Biochemist: We have a nanobody and its target, an NAD(P)-binding protein from Agaricomycetes, possibly just one domain of it.

The target sequence is: MPSYVVTGASRGIGLQFVKHLSADENNQVFAVVRNKSTATFLQELGRKNVTIVQADVTDPKALNAAAAEVAKATNNKLDYLINNAGSSNMPGHTISTFPTPEALENDLLENFKGNAISVVHSTNAFLPLLKNGSTKKVLTLSSALGHLGFTRESNAAGQVSYGIAKAALNMVIAKFAADLREEGVLFLAICPGMVDTSSTKASSASTRQSSLSYFLCVPGKI

The starting nanobody is: QVQLVESGGGLVQAGGSLRLSCAASGRTSDILVMGWFRQAPGKEREFVAAIIWFIGFPYYADSVKGRFTISRDNAKNTVYLQMNSLKPEDTAVYYCAAIEDPRGSMFYRGSYNYWGQGTQVTVSS

A model of the two together, with the target as the first chain:
């Protein structure tokens, strides 16, 4: 019975992962949410193969407790970790137009904590269970806003702290991949919502780019 | 190396259905994404659908969303494309493709490391 942990599962893309994975009754899905009492969409889902687990991903003690809860239900094993949780506070400023240096610094720190450090914590908390499993797959949601090339080519001046934090996250994923290569743990970053820059220029000039795009965020094989 | 073999193409009337299959063989343990592209006469090869292999999460081109369904069978190393409500503009050679070494967007054909030979789908009016 393949086992999945999904962080940030109460809404958005995390909830979509839970719905998709748990539609197969052979999957065991652990939906990690910040607050169980407000996870109404997951509660209404009512699927027997979904377990709601409470943890704030910025709190490593909460994540360790969540990992212990998953361990009890899985006999100390985990097949897949899906790191989706993050902070999405996105003020409408560019890097040079924040109201004060303090506002900019606070926004940077909060985004770094919520989007990069939190993934370090969640990955480390579940890593012992992943190592006991046979599958050993970690999928992390990043963003094209964290890529230097995308930022430069699209003149993406907004989402400053978010983009900077997602660049740091891409390095976090690369560091885990390097550290755990010989142990066979696979790390993959995906970037939902990325605009496709295919070679069909005429259609892109007259046609709106629509819907979520998938983009593998780790450039090349490491 | 990885080999991809498509099957299930053919001729169908508009409004009909077809199911394409793509069996992967060889060193399949490193496959991250499998997808389908199509090429109509006189046009460039375009993205149709993709699936993140290990979690089974699908993505679709807007032109096929709601009509086509991509799915996988892990035990058989096979990806499927169920094509419903087919239209004459769906007429094309359909190619299976796989990503082993991530290089960019899964919507871009240059990101794909391996390709099948293609299977013809013809939708008559």
């Amino acid at each position: 019975m393949p086992s999945y942990v999904v962080t940030g599962a109460s809404r958005g893309i995390g909830l979509q992962f839970v719905k998709h994975l748990s539609a197969d009754e052979n999957n065991q899905v652990f939906a990690v949410v910040r607050n169980k009492s407000t996870a109404t969409f997951l509660q209404e889902l009512g699927r027997k193969n979904v377990t709601i687990v409470q943890a704030d991903v910025t709190d490593p003690k909460a994540l360790n407790a969540a990992a212990a809860e998953v361990a009890k239900a899985t006999n100390n094993k985990l097949d897949y970790l899906i790191n989706n949780a993050g902070s999405s506070n996105m003020p409408g400023h560019t890097i040079s137009t924040f109201p004060t240096p303090e506002a900019l610094e606070n926004d940077l720190l909060e985004n770094f904590k919520g989007n990069a450090i939190s993934v370090v914590h969640s990955t480390n908390a579940f890593l012992p269970l992943l190592k006991n499993g046979s599958t050993k797959k970690v999928l992390t949601l990043s963003s094209a806003l964290g890529h230097l090339g995308f930022t430069r080519e699209s003149n993406a001046a907004g989402q400053v702290s978010y983009g900077i934090a997602k660049a740091a996250l891409n390095m976090v994923i690369a560091k885990f991949a390097a550290d755990l290569r010989e142990e066979g743990v696979l790390f993959l970053a995906i970037c939902p919502g990325m605009v496709d820059t295919s070679s069909t220029k005429a259609s892109s000039a007259s046609t709106r780019q629509s819907s979520l795009s998938y983009f593998l965020c780790v450039p090349g094989k490491i | 190396q990885v080999q991809l073999v498509e099957s299930g193409g053919g001729l169908v009337q508009a409004g009909g259905s077809l199911r394409l299959s793509c069996a992967a063989s060889g060193r399949t343990s490193d496959i991250l994404v499998m997808g389908w592209f199509r090429q109509a006469p006189g046009k460039e090869r375009e993205f149709v659908a993709a699936i993140i292999w290990f979690i089974g999460f699908p993505y679709y081109a807007d032109s096929v969303k709601g009509r086509f369904t991509i799915s996988r069978d892990n035990a058989k190393n096979t990806v499927y494309l169920q094509m419903n409500s087919l239209k004459p503009e769906d007429t094309a050679v359909y190619y299976c493709a796989a990503i082993e070494d991530p290089r960019g967007s899964m919507f871009y054909r240059g990101s794909y490391n391996y390709w099948g030979q293609g299977t013809q789908v013809t939708v008559s009016s």

How does it sit on the target?

Structural biologist: Mainly through CDR2 and CDR3. These structures and binding effects are all computed estimates, which experiments would have to confirm. Numbering runs sequentially along each chain, without an antibody scheme.

In CDR2, I52 rests on target I190, F54 on target Y80 and K137, and Y59 on target Y214. Binder residues 55 to 58 meet a target helix at F17 and H20. In CDR3, P102 and G104 engage target L216, while M106 and F107 lie against target Y214 and S213, respectively. Each design builds on the best so far, the parent sequence.

Biochemist: Is F57M with F107Y deleterious to binding of the target?

Structural biologist: No, the pair is predicted to be neutral. Methionine at 57 keeps the phenylalanine's contacts with target F17 and H20, suggesting that a flexible hydrophobic side chain can cover this patch. Tyrosine at 107 loses the contact with target S213 as the nanobody shifts. Neither replacement is kept.

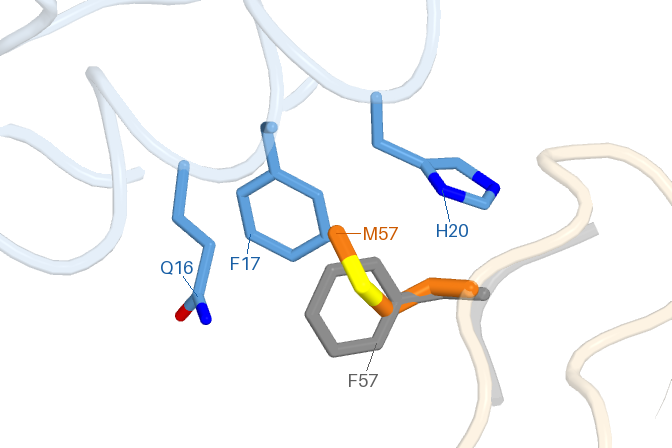
F57M near target Q16, F17 and H20, with the old side chain gray, the new one orange and target residues blue. Here and below, any dashes link polar atoms that lie close in one sampled model; the description keeps to bonds found in a majority of the models.

Biochemist: Does the nanobody bind the target better with F54Y?

Structural biologist: No, predicted binding is worse. The phenylalanine lies against target Y80 and K137, and with tyrosine the nanobody cannot be placed reliably. The only addition is a hydroxyl, which may be too bulky or too polar for that spot.

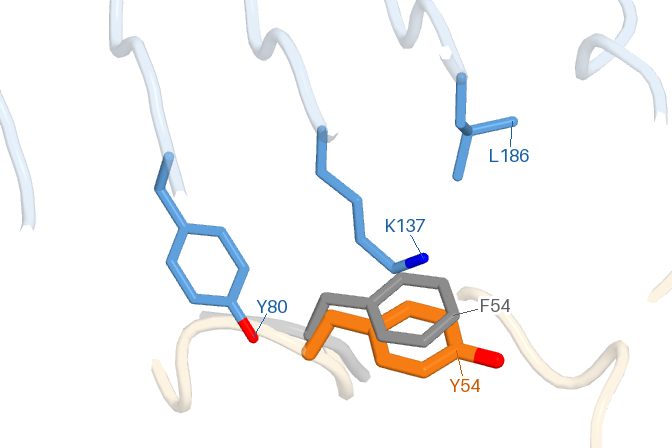
F54Y beside target Y80, K137 and L186.

Biochemist: What's the binding outcome of Y59V, D101L and G104I?

Structural biologist: A predicted reduction. In the parent sequence, Y59 meets target Y214, D101 grazes target K221, and G104 makes a backbone-to-backbone hydrogen bond with target L216. A branched isoleucine could crowd that close approach, but the new arrangement is uncertain and any of the three could be responsible.

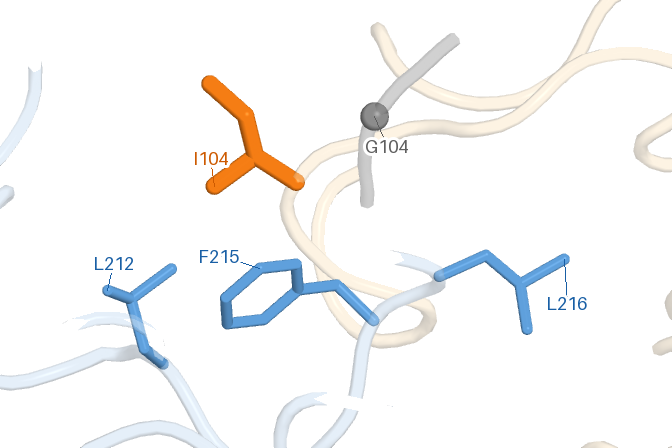
G104I near target L212, F215 and L216.

Biochemist: Are I52V, F54K and Y59N together deleterious?

Structural biologist: Yes, they are computed to be deleterious. Valine shortens the side chain facing target I190, lysine brings a positive charge near target K137, and asparagine removes the ring against target Y214. Each could plausibly hurt, though there is no dependable structure to show how.

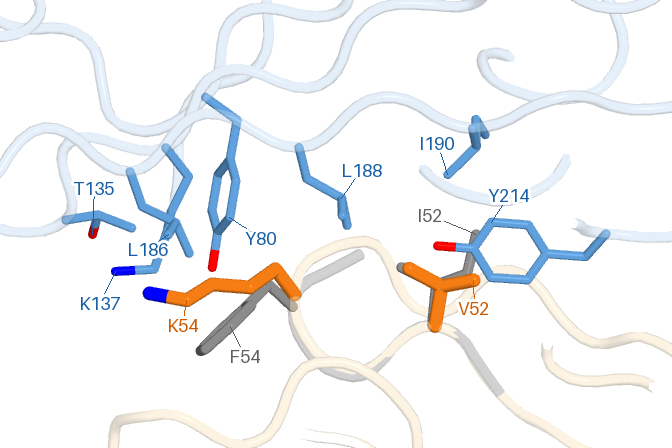
F54K and I52V laid onto the parent's pose, near target Y80, K137 and I190.

Biochemist: Does it bind better with D30E and F107V?

Structural biologist: No, about the same in the predictions. Position 30, in CDR1, has no lasting target contact with either acid. Valine at 107 gives up target S213 and the pose shifts, again suggesting that the phenylalanine's contact is dispensable. The parent sequence stays.

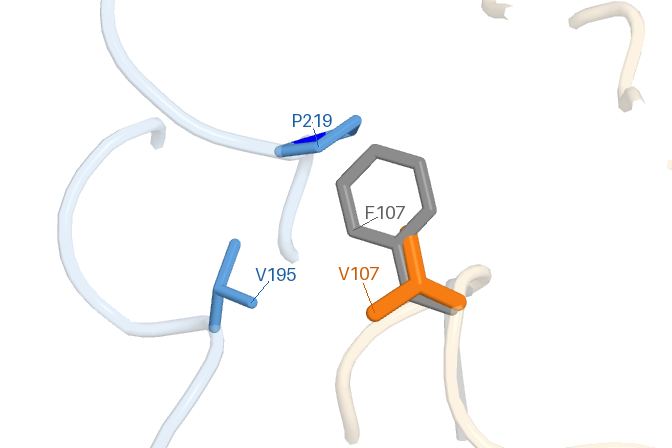
F107V near target V195 and P219, with the old binder laid onto the new pose.

Biochemist: What's the outcome of D30E alone?

Structural biologist: No meaningful shift in predicted binding. Glutamate keeps the charge and adds a methylene. Although the nanobody moves, this residue still finds no steady partner on the target, and the replacement is dropped.

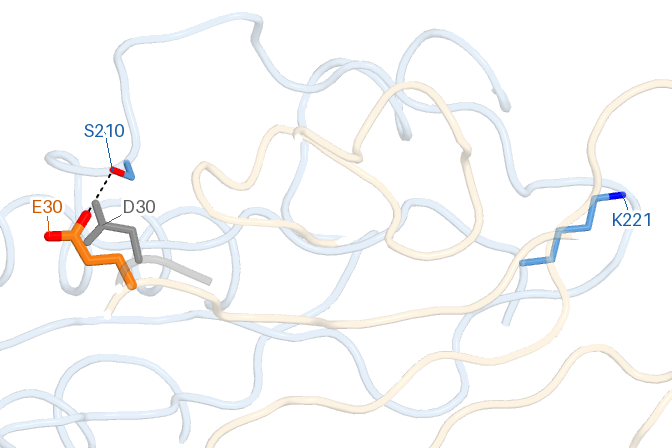
D30E shown with target S210 and K221.

Biochemist: Is F57P with I99T deleterious?

Structural biologist: Yes, deleterious as modelled. Binder F57 covers target F17 and H20, whereas I99 in CDR3 only brushes target L216. Proline removes the aromatic surface and constrains the backbone, making it the likelier cause. However, the replacements come together, and the resulting pose is unreliable.

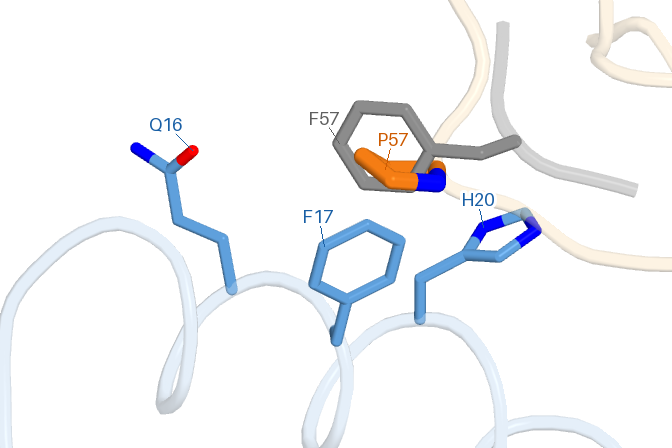
F57P beside target Q16, F17 and H20.

Biochemist: Does it bind better with F107S?

Structural biologist: Yes, predicted binding is better, and this becomes the parent sequence. Where phenylalanine leans on target S213, serine hydrogen-bonds to target D196 and touches P219. The nanobody shifts so that its G104 and M106 pair backbone to backbone with target C217, and its Y59 reaches target V218, although I55 leaves target L139. Since neither the tyrosine nor the valine design improves, being both small and polar may be what helps here.

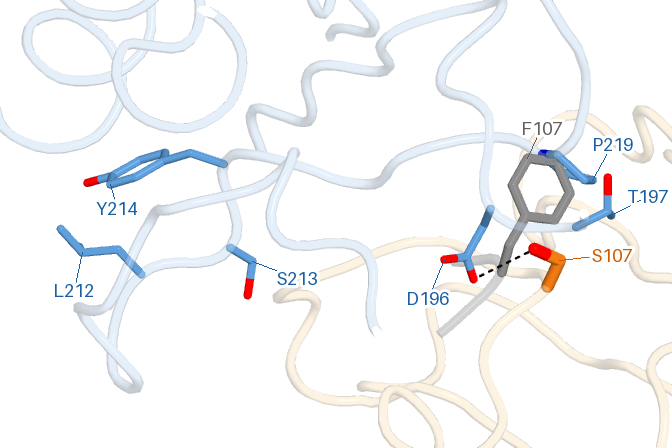
F107S among target D196, S213 and P219.

Biochemist: What's the binding outcome of F54Q, F57T and D101H?

Structural biologist: A large predicted reduction. Binder F54 now nestles among target Y80, K137, L139 and L188, and F57 still covers target F17 and H20, while D101 has no stable partner. No trustworthy pose emerges for this design. Exchanging both rings for polar side chains probably sacrifices much of the hydrophobic packing.

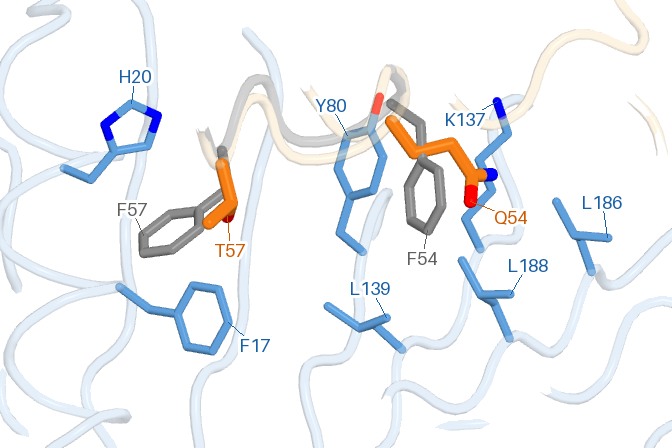
F54Q and F57T laid onto the parent's pose, near target F17, H20, Y80 and K137.

Biochemist: Are G56D, E100P and D101I deleterious?

Structural biologist: Yes, they are expected to weaken binding. The backbone of binder G56 hydrogen-bonds to target H20, while E100 and D101 make no consistent contact. Losing glycine's flexibility could distort CDR2, or proline could reshape CDR3, but the new complex is too uncertain to tell.

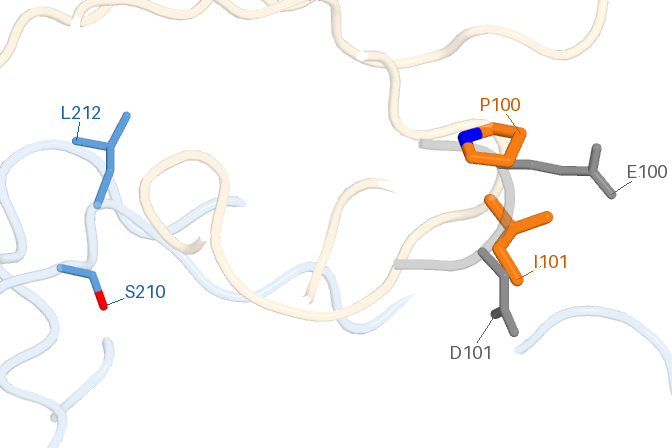
D101I and E100P shown with target S210 and L212.

Biochemist: Does it bind better with F54N and Y108I?

Structural biologist: No, it is predicted to bind far worse. Asparagine is small and polar, a poor substitute for a ring against target Y80, L139 and L188. Binder Y108 only skims target D196, so I suspect position 54 more, though the design has no convincing placement and does not separate the two.

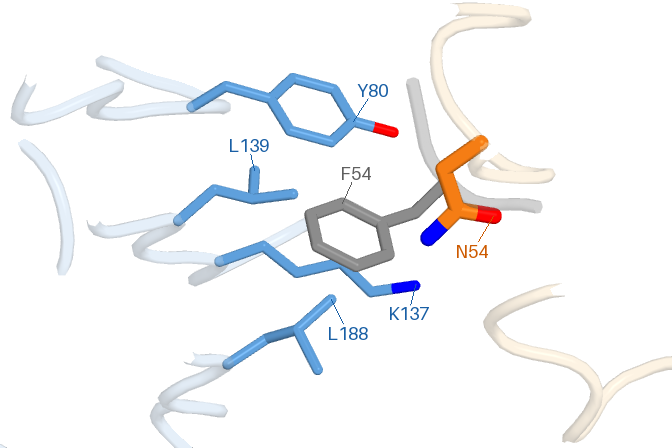
F54N among target Y80, K137, L139 and L188.

Biochemist: What's the outcome of D101V, S107P and Y108G?

Structural biologist: No meaningful change in computed binding. The nanobody adopts a different pose, with P107 against target A174 in place of serine's contacts with target D196 and P219. Neither V101 nor G108 holds a target contact. The new pose may compensate for the lost hydrogen bond, but the parent sequence keeps S107.

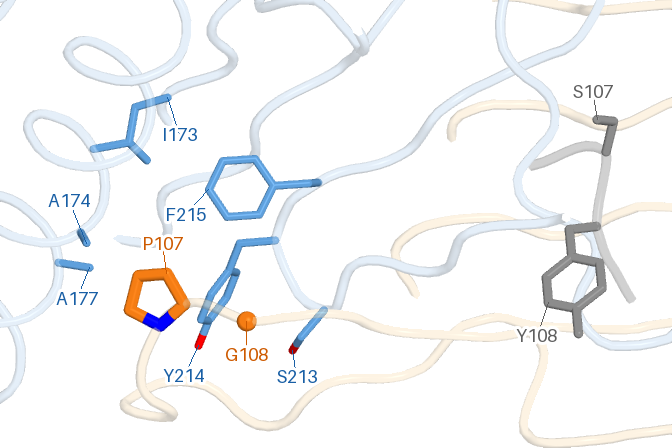
S107P and Y108G near target A174 and Y214, with the old binder laid onto the new pose.

Biochemist: Are I55F, R103K and M106I deleterious?

Structural biologist: No, they are predicted to be advantageous, and all three enter the parent sequence. Isoleucine at 55 touches target Y4 and F17, whereas phenylalanine spreads over target strand residues Y80, I82, K137, V138 and L139. Binder F57 also gains target L21, I82 and L139. In exchange, F54 loses its packing against target Y80 and L188, and S107 leaves target P219.

Binder K103 remains peripheral, and I106 preserves methionine's packing on target L216 and V218 and its backbone bond to C217. The larger ring looks like the main contributor, but no design isolates it.

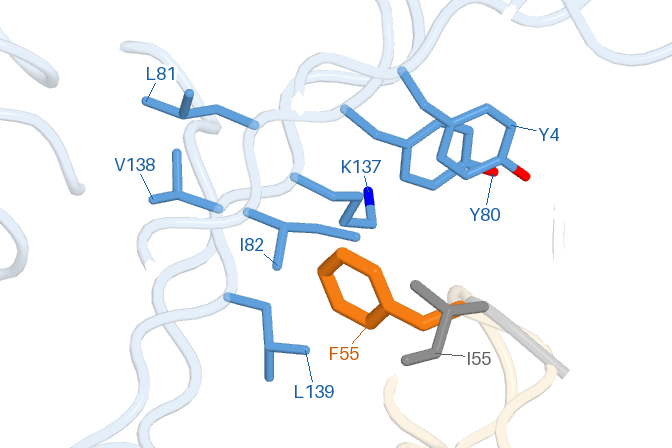
I55F among target Y4, Y80, I82, K137, V138 and L139.

Biochemist: Does it bind better with Y59L and S107N?

Structural biologist: No, modelled binding is worse. Binder Y59 lies across target V218, P219, K221 and I222, while leucine meets target Y214 instead. Position 107 goes from grazing target D196 to resting on S213. In the shifted pose, binder P102 gains target V218, but F57 loses target H20, L21 and I82, so the cost may extend beyond the replaced residues.

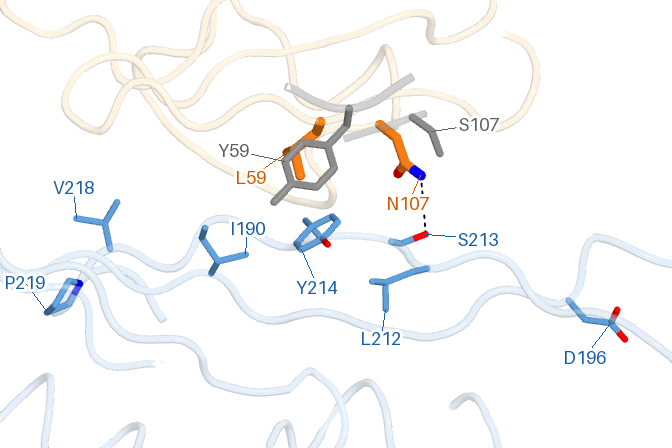
Y59L and S107N near target D196, S213, Y214, V218 and P219.

Biochemist: What's the binding outcome of F54E?

Structural biologist: A reduction in predicted binding. Glutamate retains both the backbone hydrogen bond to target Y80 and the packing against target K137, so the contacts don't explain it. Partly burying a charge may cost more than the nearby lysine repays.

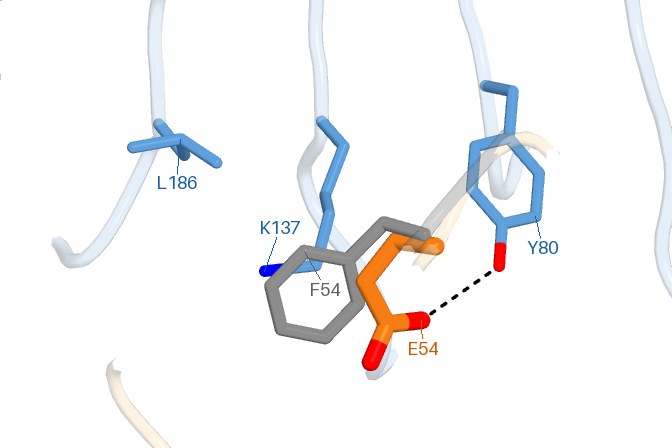
F54E beside target Y80, K137 and L186.

Biochemist: Is I52L with P102G deleterious?

Structural biologist: No, the pair is computed to be advantageous, and both are carried forward. Leucine at 52 keeps the contact with target I190. Proline at 102 presses against target L188 and Y214, whereas glycine forms a backbone-to-backbone hydrogen bond with target F215. As the pose adjusts, binder F55 trades target I82 for L188. Glycine has flexibility and an amide hydrogen that proline lacks, which may help CDR3 pair with the target strand, although leucine could contribute too.

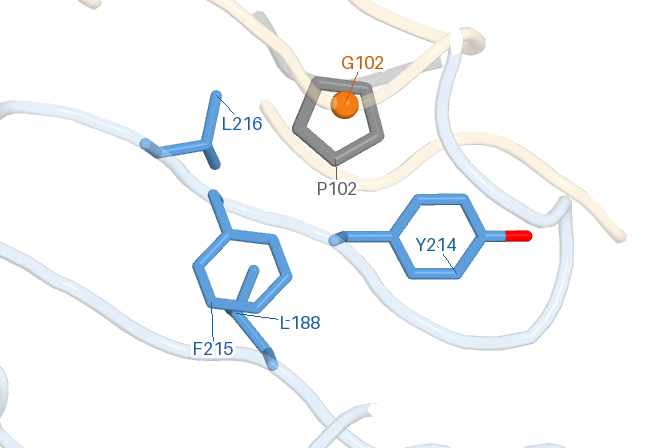
P102G near target L188, Y214, F215 and L216.

Biochemist: Does it bind better with F57M and Y59K?

Structural biologist: No, predicted binding is far worse. Methionine keeps target F17 and H20 but loses the ring's reach to L21, I82, L139 and I222. Lysine at 59 leaves target V218 and P219 for S213, Y214 and a hydrogen bond to the L212 backbone. The strand pairing slips too: binder G102 loses target F215, while G104 bonds to target L216 and I106 to target Y214.

The earlier design containing F57M is neutral, so either lysine does the damage or the ring matters more now that it covers more surface.

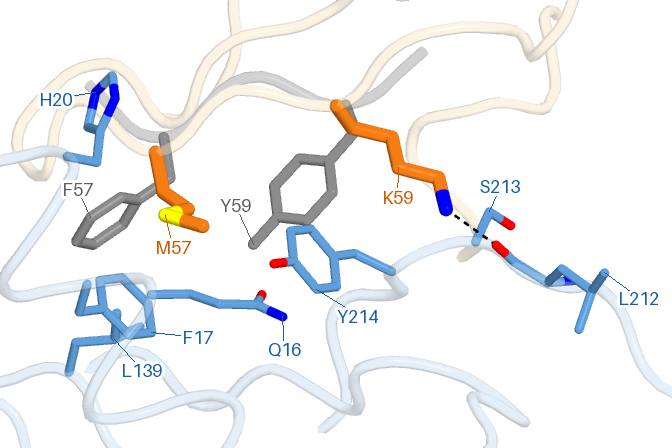
F57M and Y59K near target F17, H20, L139, L212, S213 and Y214.

Biochemist: Which design is best overall?

Structural biologist: The one carrying I52L, I55F, P102G, R103K, M106I and F107S. It is predicted to bind far better than the start, with moderate confidence in the modelled interface.

Its sequence is: QVQLVESGGGLVQAGGSLRLSCAASGRTSDILVMGWFRQAPGKEREFVAAILWFFGFPYYADSVKGRFTISRDNAKNTVYLQMNSLKPEDTAVYYCAAIEDGKGSISYRGSYNYWGQGTQVTVSS

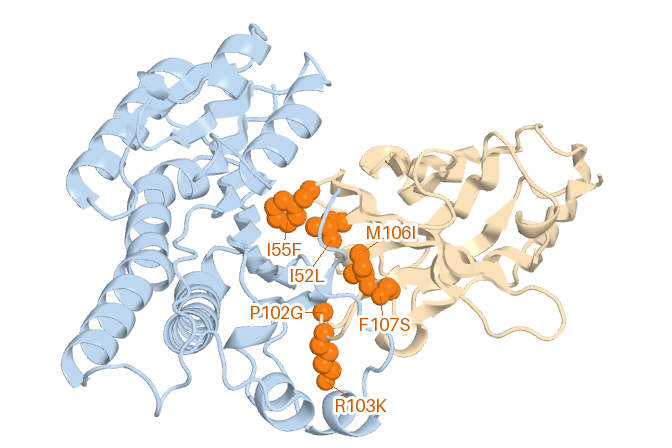
The whole final complex, with the target pale blue, the binder pale orange and side chains that differ from the start as orange spheres.

Biochemist: So what does this target want from a binder?

Structural biologist: The predictions favor an aromatic CDR2. Binder F54 sits by target Y80 and K137, F55 covers the strands around target L139 and L188, and F57 bridges the target's helix and strands. Binder Y59 lies on target V218 and P219, an aliphatic residue at 52 covers target I190, and G56 offers its backbone to target H20.

In CDR3, they favor backbone pairing with target F215 and C217, with glycines at binder positions 102 and 104, a hydrophobic residue at 106 against target L216 and V218, and a small, polar serine at 107.

They argue against polar or charged replacements at 54, where even tyrosine fares worse. Designs that lose the ring at 59, put proline or threonine at 57, or replace G56 or G104 also have weaker predicted binding, though each of those warnings rests on replacements made in combination.